# Side-chain edits in a minibinder against CcdB

The target is the toxin CcdB from Enterobacteriaceae.

Target sequence: MEQYCAYENTGSGKKVFPYLINLQHPVANVLKHILVAPVIEQNQLPDTQPPTKICPVITIAGQTYIVMTHMMAGLPQKELGKRVADLTADRAALRDAIAFLINGY

Starting binder sequence: MDEKRLEEVQKEYNKRLSELSELFKKIMKQLDNGEDKEELKASIKEKLEKFEEFKKVLKEYDELVEQ

Modelled complex:
């Protein structure tokens, strides 16, 4: 599983959160679970959208998604499907969102 | 790098991540089951509260790895 790549969600919730982004640093790959954040289509968000600094906007296969950084969780590697996007170009935004969520700046 | 402290923080990381992961799975099941929006909101709120504890551990882990 590559860090900053999006994978299919093959488990529960895939109708709302179709993809999972691997946030896990390769040093932590010895752990049983992969740290992931789900993404949701911008059209499926309720009335108030989260700040883009905390929840970055990304594109997968021509569609716009919001990274729900605050919903990160650990999943077994087997619950991630095929890789659907390389989000390395978005690495700075993803790292900044995590840092902002943790530190407030 | 303080290897003893890193091992302690890694243990706490795993514990807090497990708590988040259980709530994540619960929320995902609630979405599939079409559960009431108020019950879903309550589960999300609980996860966010547990996330606050995870953030402290993640911050310390990140600082230890950077050194």
């Amino acid at each position: 599983m590559e860090q900053y790549c999006a994978y299919e969600n093959t488990g529960s919730g895939k109708k709302v959160f179709p993809y999972l982004i691997n946030l896990q640093h390769p040093v932590a790959n010895v752990l049983k679970h992969i740290l992931v954040a789900p993404v949701i289509e911008q059209n499926q968000l309720p009335d108030t959208q989260p700040p883009t600094k905390i929840c970055p906007v990304i594109t997968i296969a021509g569609q716009t998604y919001i990274v729900m950084t605050h919903m990160m969780a650990g999943l077994p590697q087997k619950e991630l499907g095929k890789r659907v996007a390389d989000l390395t170009a978005d690495r700075a935004a993803l790292r900044d969102a995590i840092a902002f969520l943790i530190n407030g700046y | 790098m303080d290897e003893k402290r890193l091992e302690e923080v890694q243990k706490e990381y795993n514990k807090r991540l497990s708590e988040l992961s259980e709530l994540f799975k619960k929320i995902m099941k609630q979405l599939d089951n079409g559960e009431d929006k108020e019950e879903l909101k309550a589960s999300i709120k609980e996860k966010l509260e547990k996330f606050e504890e995870f953030k402290k551990v993640l911050k310390e882990y990140d600082e230890l790895v950077e050194q």

All structures and outcomes here are computed predictions that have not been tested by experiment.

## Contacts with target residues 12–13, 73–75 and 101

The first variant, F24R, replaces a phenylalanine in binder helix 1 that rests against target P38, A73 and L75. With this edit, predicted binding falls far below that of the starting design, which remains the incumbent. The variant cannot be placed reliably on the target, probably because this nonpolar patch cannot accommodate a buried charge.

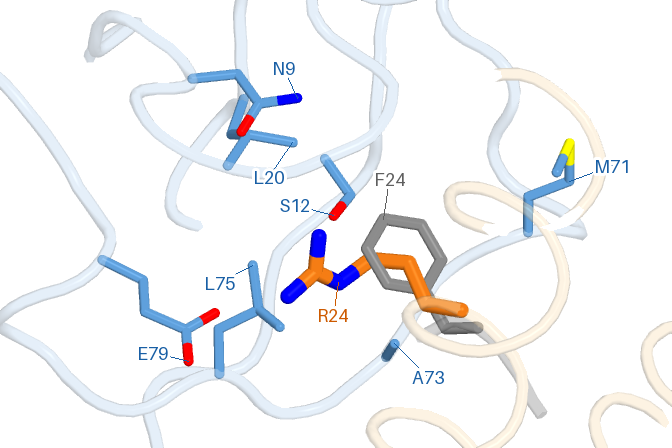
F24R is overlaid on the earlier pose, with the old side chain gray, the new one orange and target residues, including M71, A73 and L75, blue. Only one of the repeated predictions is pictured each time, with dashes for its possible hydrogen bonds; the discussion ignores those that don't recur across predictions.

D32E lengthens a helix 1 aspartate that touches target S12 and hydrogen-bonds to the backbone of G13. The prediction is weaker binding than the incumbent's, and the edit is dropped. The bound arrangement is uncertain. Since the charge is unchanged, the shorter reach of aspartate may be what suits this loop.

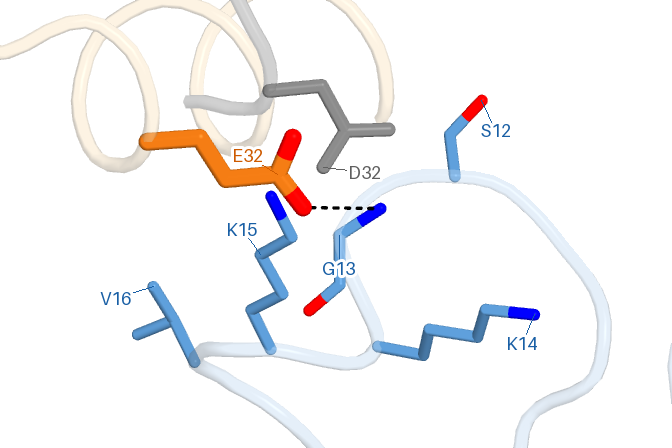
D32E is shown beside target residues S12 to V16.

In helix 2, K55M replaces a lysine that lies against target L101 and hydrogen-bonds to its backbone. The variant is modelled as a poorer binder and is set aside. No dependable complex emerges. Methionine is similarly long but lacks the charged tip, which may be useful near the target backbone.

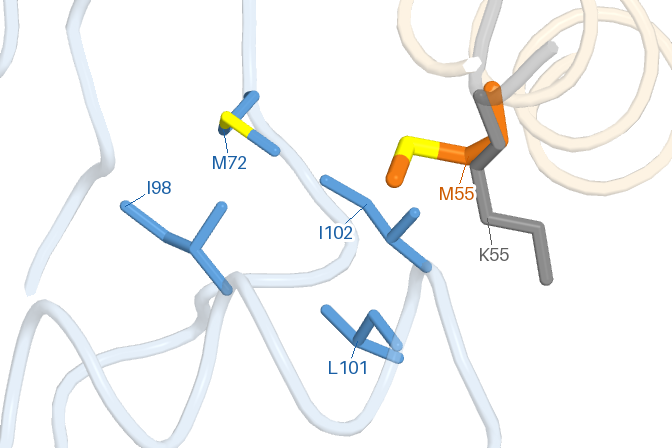
K55M is shown with target M72, I98, L101 and I102.

S21T adds a methyl group to a helix 1 serine that meets target G74 and hydrogen-bonds to its backbone. Relative to the incumbent, the variant is expected to bind better, and it takes over. Threonine keeps the same contacts, so these do not explain the gain; its branched side chain may hold the hydroxyl more steadily.

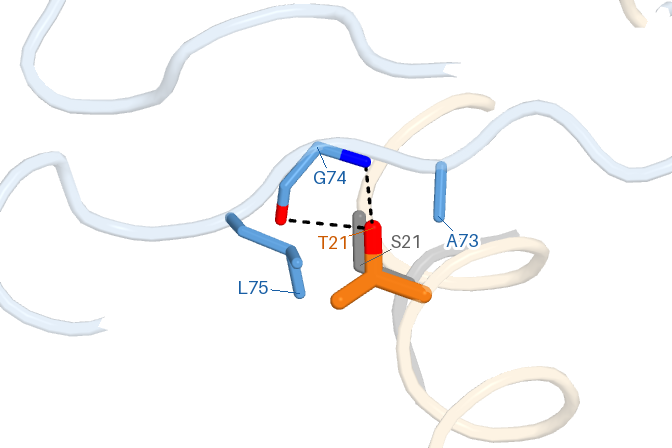
S21T is shown against target A73, G74 and L75.

## The binder helices and their flanks

K45R alters a helix 2 lysine that has no lasting contact with the target. The binder bearing it is predicted to perform about like the incumbent, so K45 stays. Arginine does not engage the target either, consistent with a conservative change outside the interface.

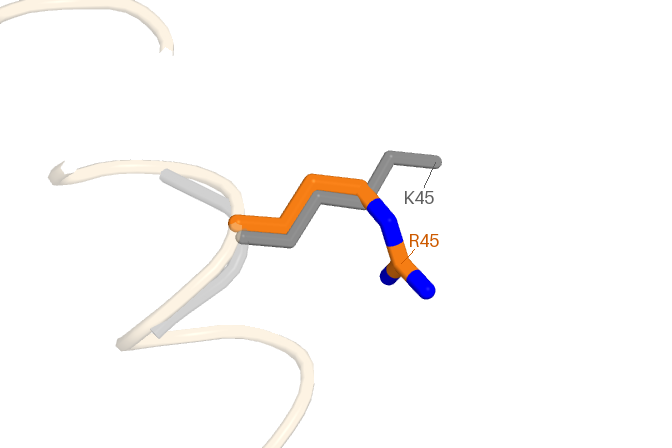
K45R is shown with no target residue close enough to draw.

Q10F and L17F place two aromatic rings on helix 1, where Q10 makes no persistent target contact and L17 sits on target A73 and G74. The pair appears to compromise predicted binding severely and is discarded. No reliable binding mode is found. A ring at position 17 may crowd the target strand, though the edits are not tested separately.

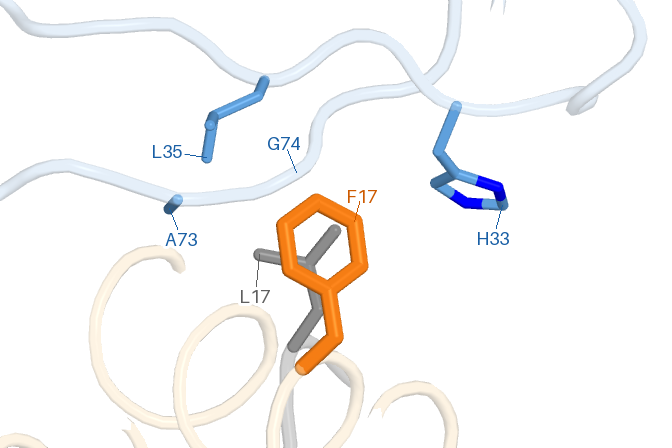
L17F is shown with target H33, L35, A73 and G74.

K29A shortens a helix 1 lysine that grazes target S12, while F51Q replaces a helix 2 ring nestled among target H70, M72 and L101. With both applied, binding is expected to be greatly reduced, and neither is kept. The complex is poorly defined. A polar amide in this largely hydrophobic site is a plausible cause, but K29A may contribute.

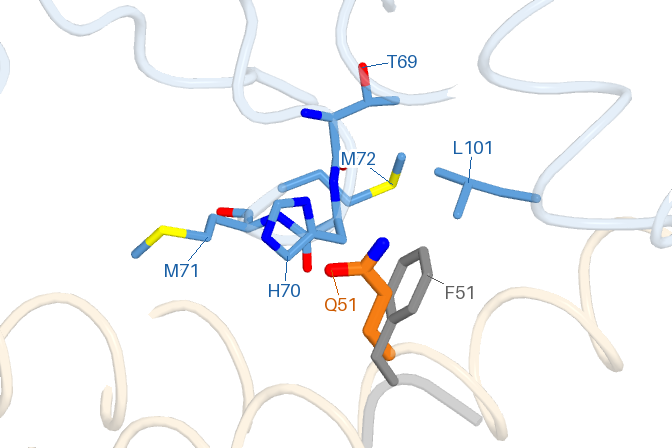
F51Q is overlaid on the earlier pose near target H70, M72 and L101.

M28F changes the helix 1 methionine lying across target S12, G13 and F17. It comes with K47F, at a helix 2 lysine that touches target M71 and hydrogen-bonds to the M71 and M72 backbone. The prediction is far weaker binding, so the incumbent stands. The variant has no trustworthy placement. Phenylalanine cannot supply the lysine's hydrogen bonds and may be too rigid at position 28; either could matter.

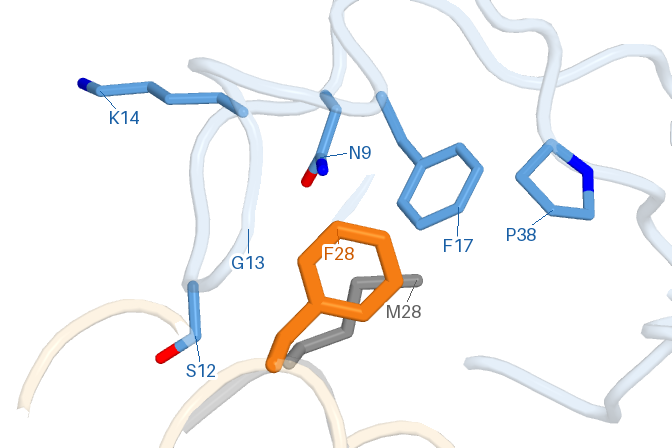
M28F is overlaid on the earlier pose near target S12, G13, F17 and P38.

K25M and K29R alter helix 1 lysines that, respectively, form a salt bridge with target E79 and brush target S12. This variant is modelled as a badly compromised binder and is rejected. Its position on the target is unresolved. Losing the charge opposite E79 is a likely factor, although K29R cannot be excluded.

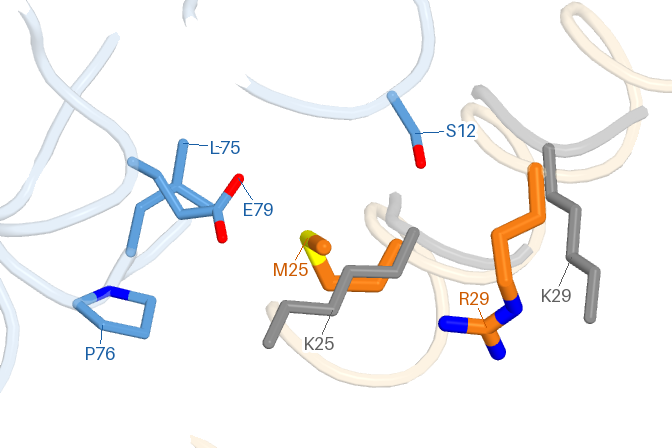
K25M and K29R are shown with target S12, L75, P76 and E79.

## Target residues 25–31 and the 70–72 loop

N14E changes a helix 1 asparagine that only skims target L31, and V65I enlarges a helix 2 valine touching target V27. Relative to the incumbent, the pair is predicted to bind better, and both edits are carried forward. Binder E14 and Y61 now rest on target L31, while I65 reaches target H25 as well as V27. Closer packing along this stretch may explain the gain, which cannot be assigned to either edit.

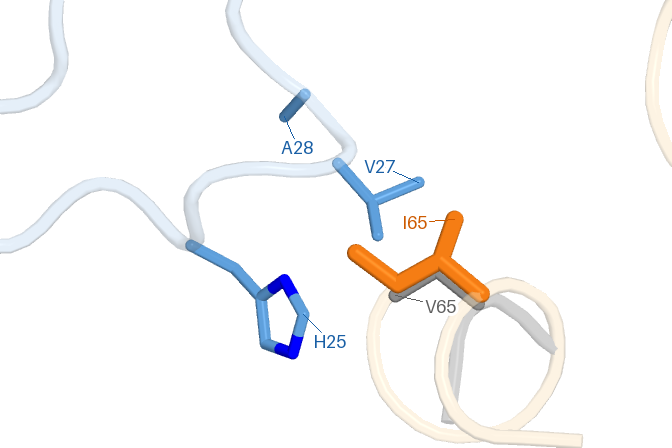
V65I is shown with target H25, V27 and A28.

F51L and Y61L replace two helix 2 rings, the first contacting target H70, M72 and L101, the second target A28 and L31. The binder bearing them is computed to perform much like the incumbent and is not adopted. L51 keeps the same partners, suggesting that a smaller hydrophobic residue can serve there. L61 disengages, and binder K59 loses a hydrogen bond to target N103, with no evident net cost.

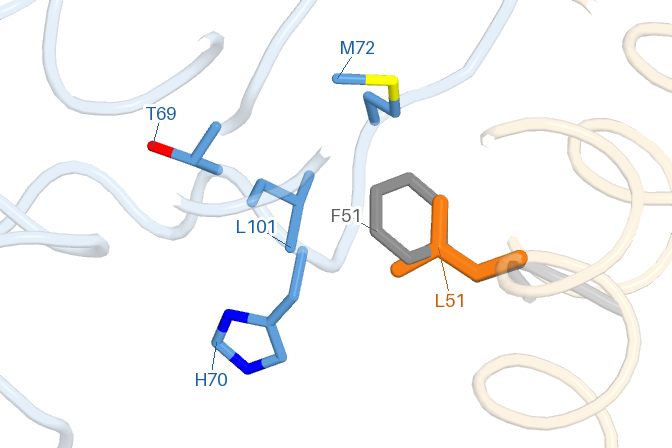
F51L is shown with target T69, H70, M72 and L101.

L23V trims a helix 1 leucine with no stable target contact, and K47Y replaces the lysine bonded to the backbone of target M71 and M72. Together they appear to boost predicted binding, giving a new incumbent. V23 stays off the interface, while Y47 lies against M71 and hydrogen-bonds to the M72 backbone. Elsewhere, binder T21 gains target A73, binder F24 trades target L75 for M71, binder L58 replaces F54 against target M72, and binder L31 leaves target V16. Tyrosine's combination of ring and hydroxyl may suit the loop, but L23V could also adjust the helices.

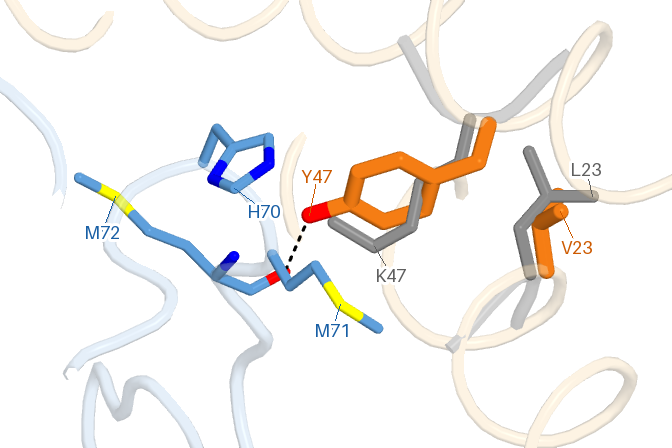
K47Y and L23V are shown with target H70, M71 and M72.

M28I replaces the methionine against target S12, G13 and F17, and Y47L replaces the tyrosine at target M71 and M72. With these applied, modelled binding drops sharply, and the incumbent is retained. No credible complex forms. Leucine lacks a side-chain hydrogen-bond donor, and branched isoleucine may fit less well than flexible methionine.

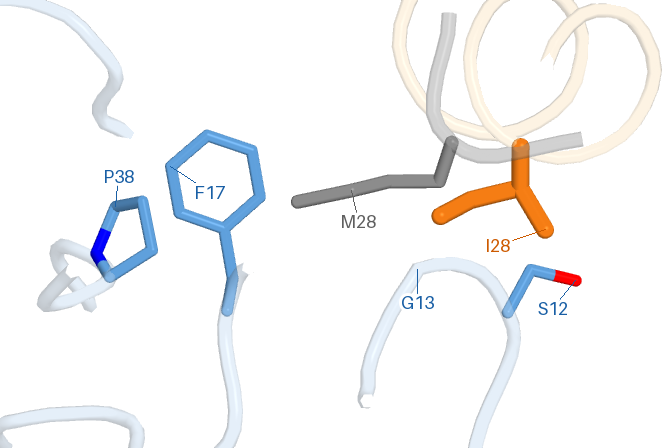
M28I is overlaid on the earlier pose near target S12, G13, F17 and P38.

K29R and Y61L are next combined, at the lysine grazing target S12 and the tyrosine against target A28 and L31. Binding is predicted to weaken, and neither edit is kept. R29 remains marginal and L61 disengages. Binder L58, K59 and I65 also lose contact with target M72, N103 and H25, respectively. Because Y61L was tolerated alongside F51L, this wider loosening may reflect K29R or the different sequence background.

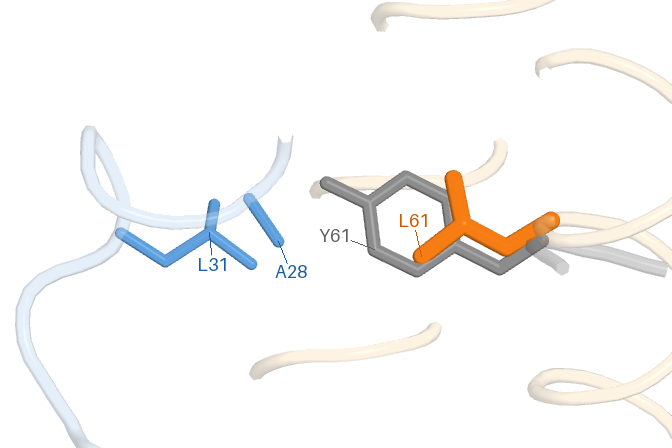
Y61L is shown with target A28 and L31.

Y47A and F54L remove the helix 2 rings that meet target M71 and M72, and target L35, respectively. The variant is modelled as a much poorer binder and is discarded. Its placement is unreliable. Alanine gives up the tyrosine's bulk and hydroxyl, and leucine may fall short of L35, so both edits could contribute.

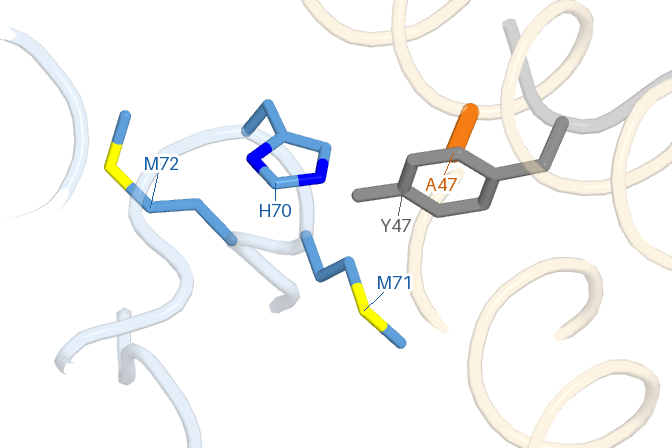
Y47A is shown with target H70, M71 and M72.

## Polar positions around the interface

K25R changes the lysine paired with target E79, and D62Y replaces a helix 2 aspartate that scarcely reaches target I102. Relative to the incumbent, the variant is expected to bind better, and both edits are retained. R25 preserves the salt bridge, Y62 meets target H25, and binder Q10 gains target L31. Binder F24 loses target M71, and K59 loses its bond to target N103. Added aromatic packing or a better-placed charge may outweigh these losses.

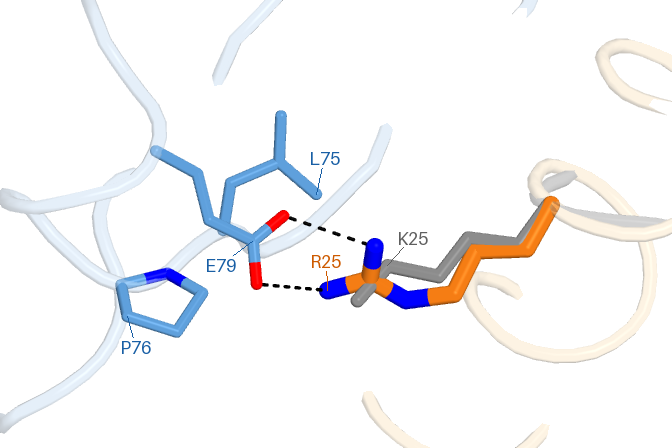
K25R is shown with target L75, P76 and E79.

E52D shortens a helix 2 glutamate with no sustained target contact. The binder bearing it is predicted to roughly match the incumbent, which stays. Aspartate likewise remains clear of the target and keeps the charge, probably explaining the lack of effect.

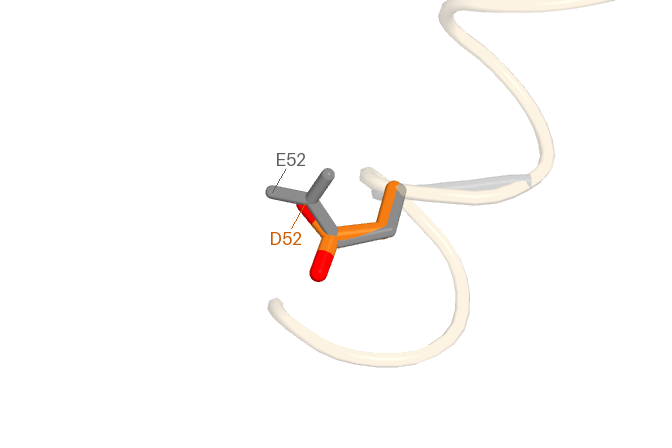
E52D is shown with no target residue near enough to draw.

D32Y replaces the aspartate at target S12 and G13, and K55Y replaces the lysine resting on target L101. The pair appears to impair predicted binding heavily and is dropped. No well-defined complex results. Tyrosine may be too bulky at either site, and both positions were already sensitive to single edits.

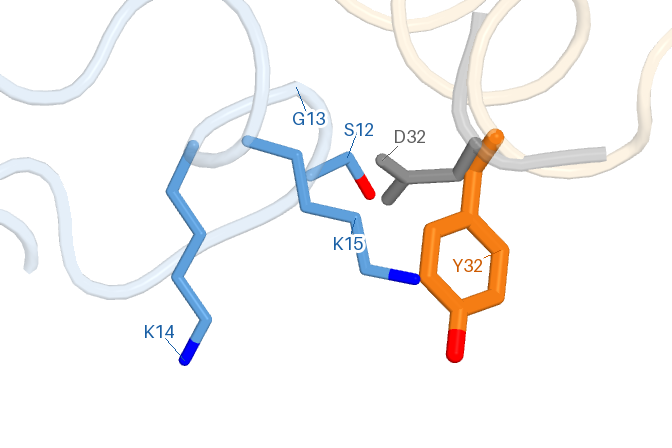
D32Y is overlaid on the earlier pose beside target S12 to K15.

D32H changes the same aspartate at target S12 and G13, while I65N replaces the isoleucine against target H25 and V27. With both applied, binding is expected to be far weaker, and the incumbent holds. The bound geometry is again uncertain. Histidine may not reproduce the G13 backbone bond, and asparagine offers less nonpolar surface.

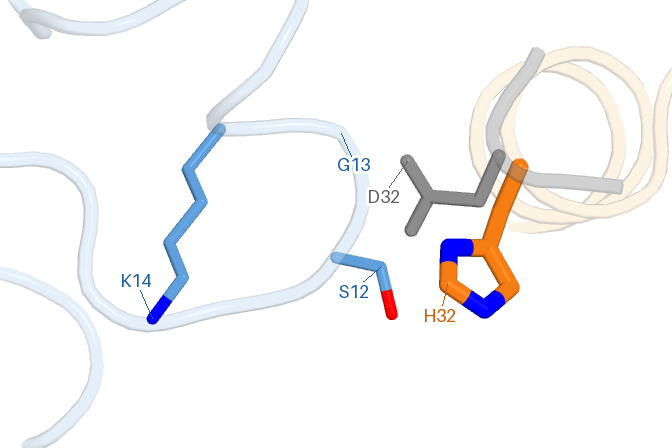
D32H is shown with target S12, G13 and K14.

## The interface as a whole

The best design carries N14E, S21T, L23V, K25R, K47Y, D62Y and V65I. It is predicted to bind far better than the starting design, and its interface is modelled with confidence.

Final binder sequence: MDEKRLEEVQKEYEKRLSELTEVFRKIMKQLDNGEDKEELKASIKEYLEKFEEFKKVLKEYYELIEQ

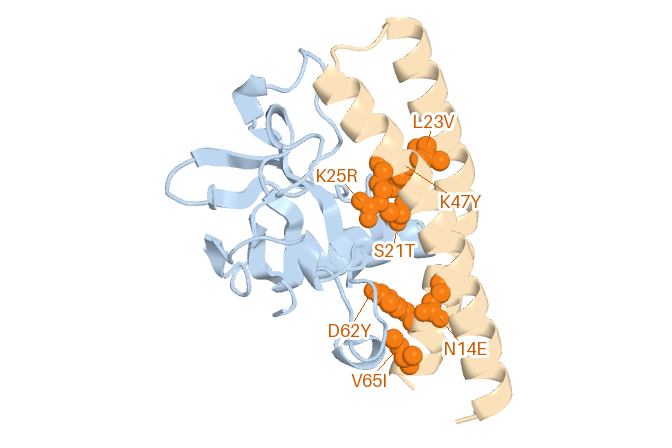
The final complex is shown with the target pale blue, the binder pale orange and side chains that differ from the start as orange spheres.

The predictions favor a hydrophobic center: binder L17 and F24 against the target strand around A73, M28 against target F17 and the neighboring loop, and phenylalanine, or possibly leucine, at position 51 against target M72 and L101. Binder Y61, Y62 and I65 extend the packing along target residues 25–31.

Around this center, they favor side chains that hydrogen-bond to the target backbone: threonine at 21 for G74, aspartate at 32 for G13, and tyrosine at 47 for M72. They also favor a positive charge at 25 opposite target E79 and lysine at 55 beside target L101. Conservative edits at binder positions 45 and 52 make little difference.

Single edits argue against arginine at 24, glutamate at 32 and methionine at 55. Paired edits give less certain grounds for avoiding a ring at 17, a ring or branched residue at 28, a neutral residue at 25, loss of the hydrogen-bond donor at 47, and polar amides at 51 or 65.